# Mutating a nanobody against a CMP/dCMP-type deaminase

The target was a CMP/dCMP-type deaminase domain-containing protein.

Target sequence: MSRLDWKQYALMIAKVASARSEDPYQQVGACVLRKDHSVACVGYNGAPPGVEIDWSNRDERRARVIHAEANAFRYLRPQEGYLLAATLLPCRSCIQLAASYGIDKIVYADEYEKDDMAHKLCAEFGIELVKITPG

Starting nanobody sequence: QVQLVESGGGLVQAGGSLRLSCTASGYPIFSLTNAWYRQAPGKERELVAAISGVGSTGYADSVKGRFTISRDNTKNTVSLQMDSLKPEDTAVYYCNAKGWLFFDFGGNDFWGQGTQVTVSS

A model of the two together, with the target as the first chain:
Amino acid sequence: MSRLDWKQYALMIAKVASARSEDPYQQVGACVLRKDHSVACVGYNGAPPGVEIDWSNRDERRARVIHAEANAFRYLRPQEGYLLAATLLPCRSCIQLAASYGIDKIVYADEYEKDDMAHKLCAEFGIELVKITPG
Amino acid sequence: QVQLVESGGGLVQAGGSLRLSCTASGYPIFSLTNAWYRQAPGKERELVAAISGVGSTGYADSVKGRFTISRDNTKNTVSLQMDSLKPEDTAVYYCNAKGWLFFDFGGNDFWGQGTQVTVSS
């Protein structure tokens, strides 16, 4: 039995965080590791505290749901994070935020569909983007 | 292995009701997102209703207000109560469970074999 590597480790923490999501369609979690591999923050997608959503209404979700990465970054100082693990390929805005915080690496488990823009942006921003497949 | 078994389908008159049930074995269903999908002849499979691990629900517009998804974690069962049925609801209904199993880093997507629902005019 091999020991989990740090990318797998962070992604497992992100998956645990996603279990708190109220989203019935897509539970997303995020975990940020520092360069010394300590956990800096975790987050999951959801509306702000006290905000109710009709989850069947796409416009309500789009206006009110905060992405897991953005929720995690509330607890992160710039340049503090090194590796972002997300259960789902981060969107354009979350990649921009990751870059602004100085994230060096993004690992993810799943994706809605192929997103060439995510890969292009990460390359432009100097962020390594890696999909972790089940082993 | 996770196995999902649907039941409760059948023939019903328009305006009638049916209750579909899906029982999981091999893993606790409450650690997974559960959904019902349906597929009519010649059409693509579409999401009908979903329930998150914490109990939040979502529905397709075509069934909102008529269908109710629920989960009983003690029986490892997810159900779909279907009221005010229309001929357009005629389809094979599939139970779905999504999520990860412990030590599995990829998404898991488990499907039942389907149960036929036929709504006559």

Every structure and every effect on binding described here was predicted by a computer model, not measured.

## S56A, W100D and F105L

The first variant replaced three binder residues. In CDR2, S56 lay against target E22 and hydrogen-bonded to its backbone. In CDR3, W100 rested on target K15 and V16, while F105 touched target L4, Q8 and M12 and made a backbone hydrogen bond to K15.

Together, the mutations were predicted to weaken binding greatly, so the starting design remained the incumbent. The variant could not be placed reliably on the target. Losing aromatic surface and a hydroxyl may have cost it its anchors, but no single mutation could be blamed.

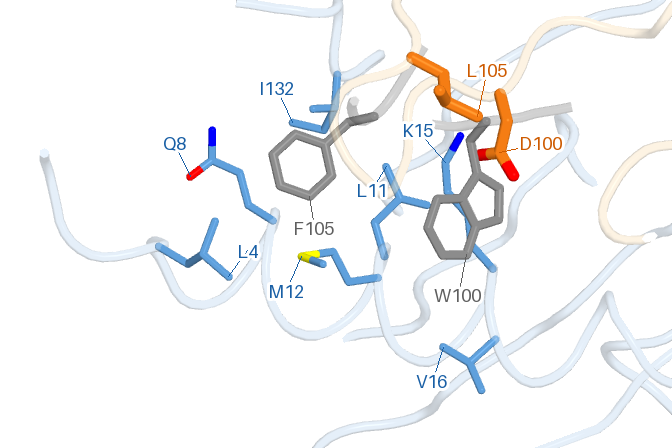
F105L and W100D laid onto the earlier pose near target M12, K15 and V16, with old side chains gray, new ones orange and target residues blue. In every panel, a dashed line is a polar contact in that particular model; the discussion ignores those that don't recur across predictions.

## T33R, G58A and G107L

Binder T33, in CDR1, contacted and hydrogen-bonded to target Q27. G58 in CDR2 only grazed target P24, Y25 and S56, as G107 in CDR3 did target K15.

This variant came out ahead in the prediction and became the incumbent. R33 hydrogen-bonded to the backbone of target P24, A58 nestled against target P24, Y25 and W55, and L107 reached target D110. Binder W100 also picked up target T87, although binder A50 and Y59 lost interactions with target Y25. Replacing glycines can fill gaps and stiffen loops, which may have helped alongside the arginine.

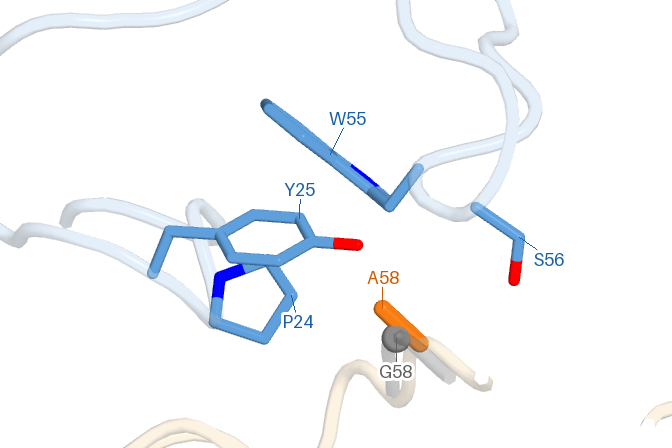
G58A beside target P24, Y25, W55 and S56.

## I29L, K98L and W100F

Binder I29, in CDR1, had no consistent partner. In CDR3, K98 skimmed target Q26, and W100 sat against target K15 and T87.

The combination was expected to reduce affinity and was dropped. L29 still had no partner, L98 brushed target Q27, and F100 kept target K15 but not T87. Binder F103 and L107 lost contacts too. The smaller ring at 100 may have supported CDR3 less well, though its effect was not isolated.

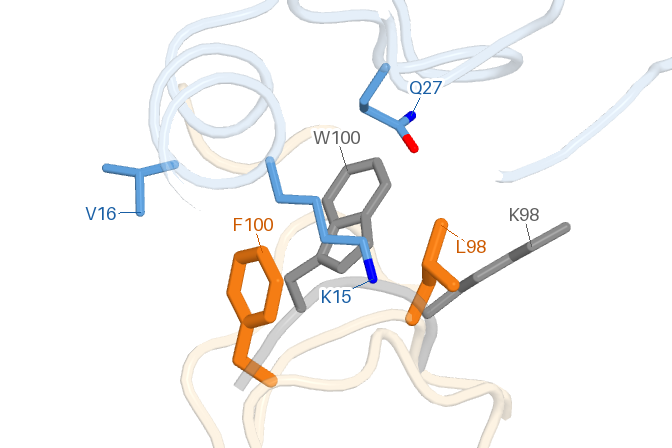
W100F and K98L near target K15, V16 and Q27, with the old binder laid onto the new pose.

## R33F and G53S

In the incumbent, R33 hydrogen-bonded to the backbone of target P24, and G53 in CDR2 just reached target Q27.

The pair came out behind in the prediction, and the incumbent stood. F33 lay against target P24 and Y25, and S53 hydrogen-bonded to target Q27. Phenylalanine cannot reproduce arginine's side-chain hydrogen bond, and serine restricts the backbone more than glycine does; either might have outweighed the new contacts.

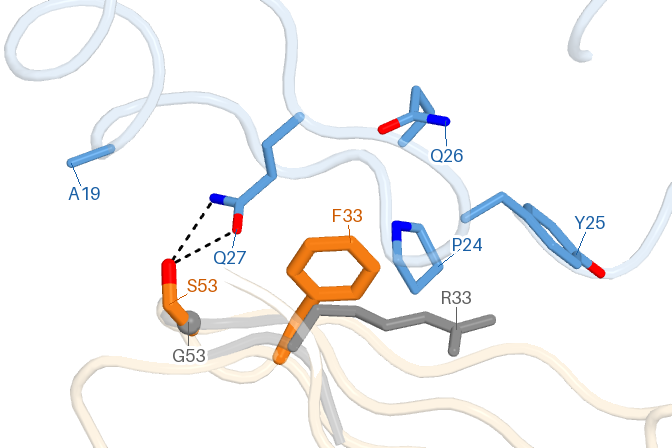
R33F and G53S with target P24, Y25 and Q27.

## I51N, G53Y and Y59H

All three mutations fell in CDR2. Binder I51 and G53 made glancing contact with target P24 and Q27, respectively, and the backbone of Y59 hydrogen-bonded to target S56.

Predicted binding weakened, and the variant was set aside. N51 and H59 preserved the old contacts, while Y53 spread over target S18, A19 and Q27. Binder F105 lost its backbone hydrogen bond to target K15. The bulky tyrosine may have shifted the binder, or the polar asparagine may have loosened the packing beneath CDR2.

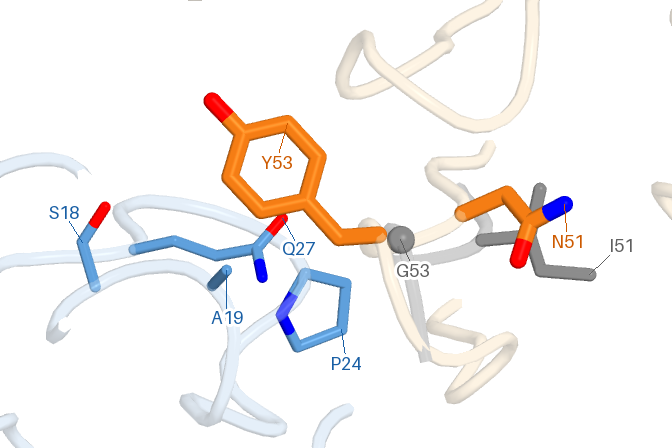
G53Y and I51N near target S18, A19, P24 and Q27.

## F102L and D104S

Within CDR3, F102 had no lasting contact with the target, and D104 made a backbone hydrogen bond to target K15.

These mutations were predicted to strengthen binding, and both joined the incumbent. L102 settled on target M12, and S104 retained the backbone bond. Binder W100 gained contact with target L88 and a hydrogen bond to the backbone of target Q27, while binder R33 closed against target P24. In exchange, binder F103 left target M1, and binder F105 left target L4 and M12. The smaller side chains probably let the loop reseat its tryptophan.

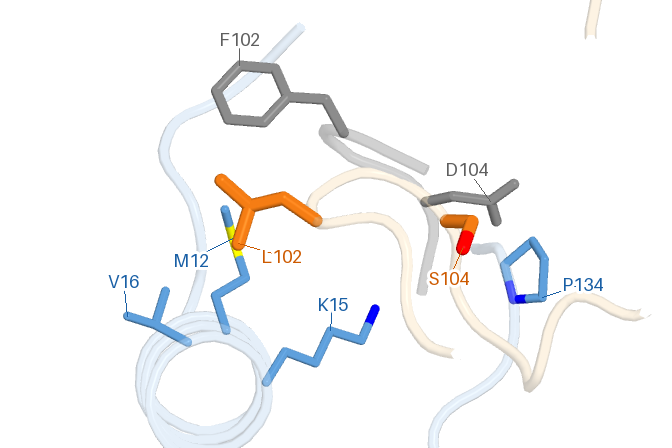
D104S and F102L with target M12, K15, V16 and P134.

## S104L

This variant changed only binder S104, whose backbone hydrogen-bonded to target K15.

Expected affinity fell sharply, so serine stayed. L104 found no stable contact, and binder W100 lost its hydrogen bond to target Q27 and its contacts with target L88 and D110. Aspartate and serine had both supported the backbone bond, which suggested that this loop shape needed a compact, polar residue here.

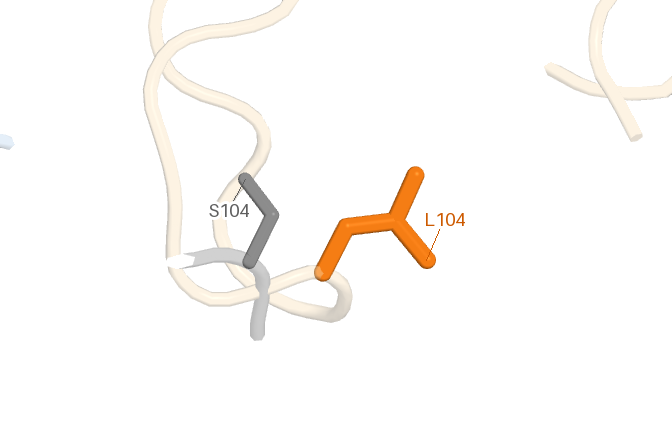
S104L with the old binder laid onto the new pose and no target residue near enough to draw.

## I51Y, Y59G and G106D

Binder I51 lightly touched target P24, and Y59 bonded through its backbone to target S56. G106, in CDR3, lay at the edge of target A109 and D110.

The variant came out far behind in the prediction and was discarded. No dependable pose emerged, so contacts could not explain the result. Aspartate might have been repelled by target D110, or the large changes in size might have unsettled CDR2.

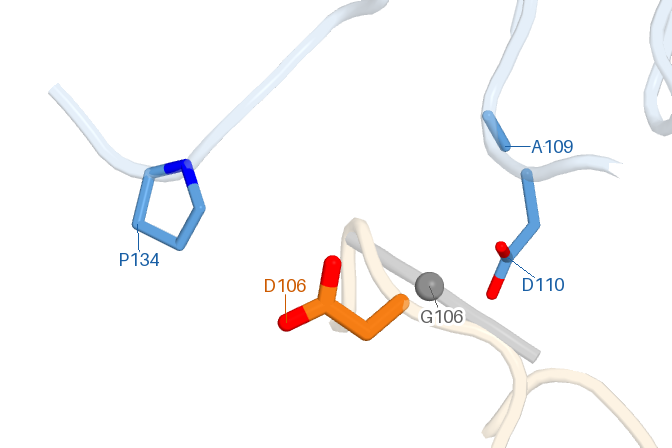
G106D laid onto the earlier pose beside target A109, D110 and P134.

## G53H

Binder G53, which scarcely contacted target Q27, was mutated on its own.

Histidine was predicted to weaken binding severely, and glycine was retained. H53 touched target A19 and Q27, hydrogen-bonding to Q27 and the A19 backbone. However, binder W100 lost its hold on target Q27 and L88, and binder R33 no longer packed against target P24. Making room for the ring probably displaced the binder, so that local gains cost more valuable contacts elsewhere.

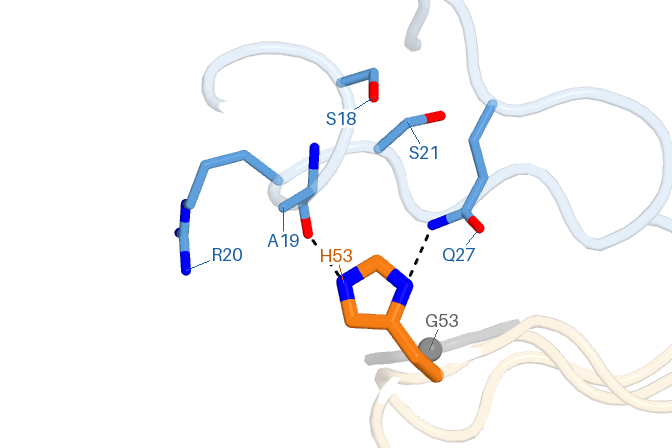
G53H among target S18, A19, R20, S21 and Q27.

## S56K, L102F and L107S

Binder S56 touched target E22 and bonded to its backbone, and L102 rested on target M12. L107 met target D110 through packing and a backbone hydrogen bond.

This set was expected to reduce affinity and was not kept. K56 still touched target E22 but lost the hydrogen bond and formed no salt bridge, despite the opposite charges. F102 left target M12, and S107 traded packing for another hydrogen bond to target D110. Binder W100 again lost target Q27 and L88, plausibly because restoring F102 reversed the earlier reseating of CDR3.

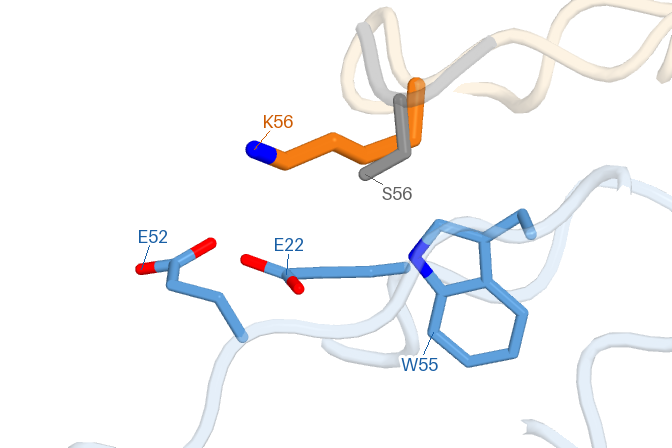
S56K near target E22, E52 and W55.

## F105Y

By now, binder F105 in CDR3 lay against target I132, T133 and P134.

Tyrosine was expected to enhance affinity, and this variant became the incumbent. Y105 kept that packing and added a hydrogen bond to target Q8. Because the mutation added only a hydroxyl, this bond was the likely source of the gain.

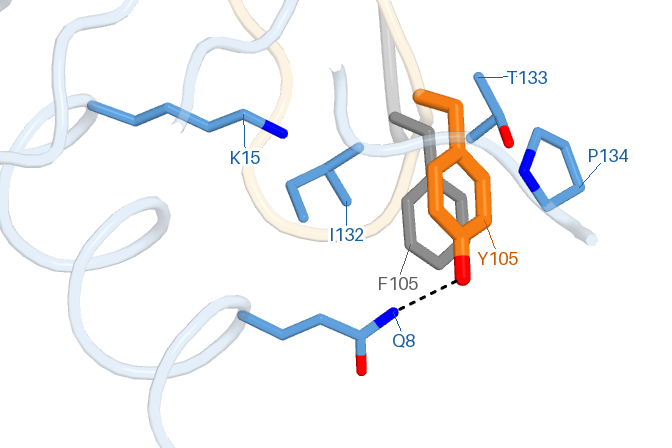
F105Y with target Q8, I132, T133 and P134.

## K98L

Binder K98, near the base of CDR3, made only faint contact with target Q26.

Predicted binding was essentially unchanged, and the incumbent kept lysine. L98 merely grazed target Y25 and Q26, so neither side chain seemed to contribute much.

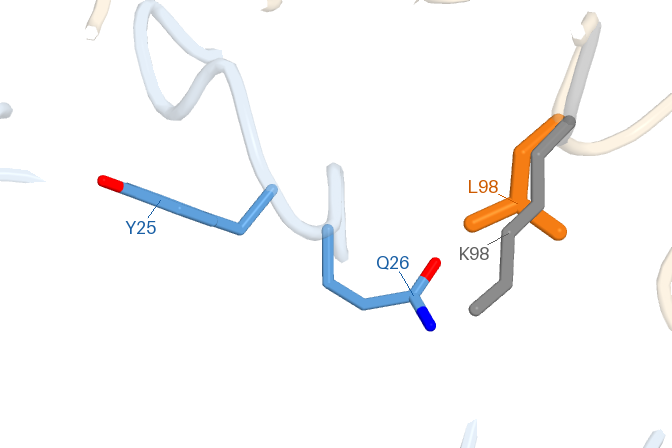
K98L beside target Y25 and Q26.

## S56T

In CDR2, binder S56 leaned on target E22 and hydrogen-bonded to its backbone.

The variant came out about level in the prediction and was not adopted. T56 preserved both interactions and also reached target W55. Threonine's hydroxyl presumably did the work of serine's, with little benefit from the extra methyl group.

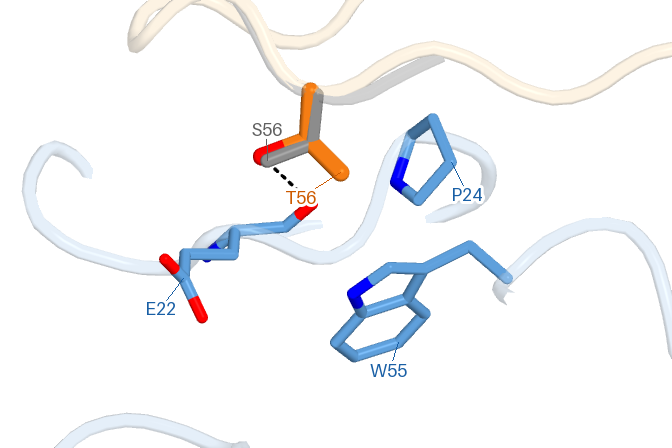
S56T with target E22, P24 and W55.

## S56T and K98L

This variant replaced both binder S56, the partner of target E22, and binder K98, on the fringe of target Q26.

Expected affinity hardly moved, leaving the incumbent in place. Each new residue made the same contacts as it had alone, with no sign of cooperation.

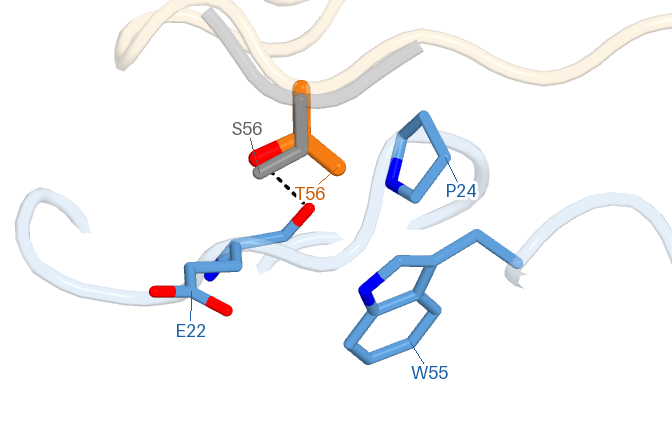
S56T in the double mutant, near target E22, P24 and W55.

## A50I, W100L and G106Y

Binder A50, in CDR2, touched target P24. W100 nestled among target K15, T87, L88, A109 and D110 and hydrogen-bonded to the backbone of target Q27. G106 skirted target A109 and D110.

The mutations were predicted to weaken binding greatly and were rejected. L100 retained only target K15. Although I50 added target Y25 and Y106 reached target P134, binder R33 and A58 came away from target P24. Losing the broad indole and its hydrogen bond was a likely cause, but crowding at 50 or 106 could have contributed.

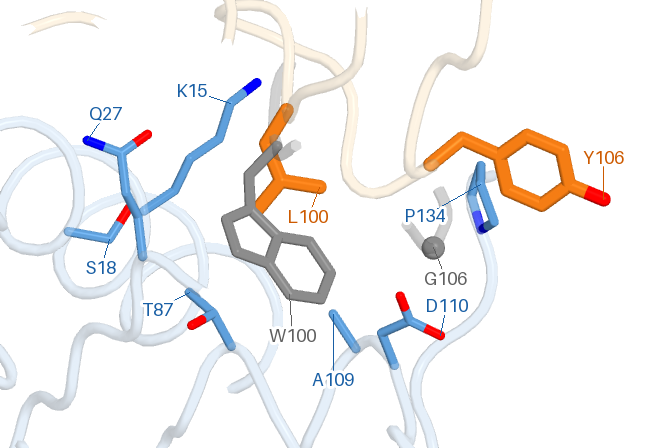
W100L and G106Y near target K15, Q27, T87, D110 and P134.

## The final design and what the predictions favored

The best design carried T33R, G58A, F102L, D104S, F105Y and G107L. It came out far ahead of the start in the prediction, with a confidently modelled interface.

Final sequence: QVQLVESGGGLVQAGGSLRLSCTASGYPIFSLRNAWYRQAPGKERELVAAISGVGSTAYADSVKGRFTISRDNTKNTVSLQMDSLKPEDTAVYYCNAKGWLLFSYGLNDFWGQGTQVTVSS

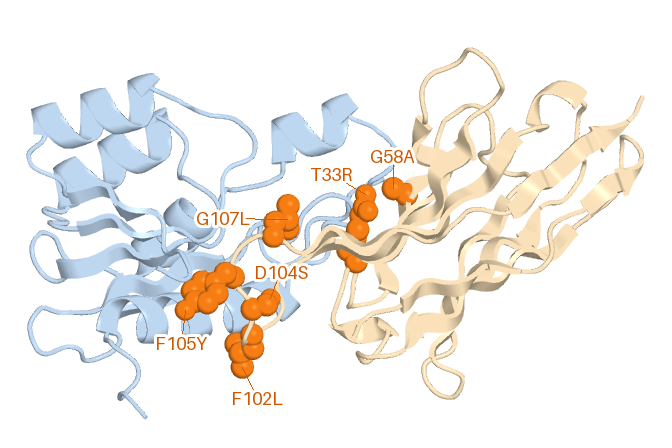
The final complex, with the target pale blue, the binder pale orange and the mutated side chains as orange spheres.

In the binder's CDR3, the predictions favored tryptophan at 100, spanning target K15, Q27, T87 and L88, and tyrosine at 105, linking target Q8 with I132 to P134. They also preferred small, polar serine to leucine at 104. Leucines at 102 and 107 met target M12 and D110, though neither was tested alone.

Along the target's E22 to Y25 loop, the favored binder offered arginine at 33, alanines at 50 and 58, and a small hydroxyl-bearing residue at 56. Framework L47 touched target Y25, and framework K64 formed a salt bridge with target D54; neither was varied. Binder position 98 accepted lysine or leucine.

The predictions argued against histidine at binder position 53 and leucine at 104. Less certainly, since those mutations came in groups, they also discouraged other replacements of G53 and the loss of W100 or G106. Variants that loosened the tryptophan's fit consistently fell behind, whatever contacts they gained elsewhere.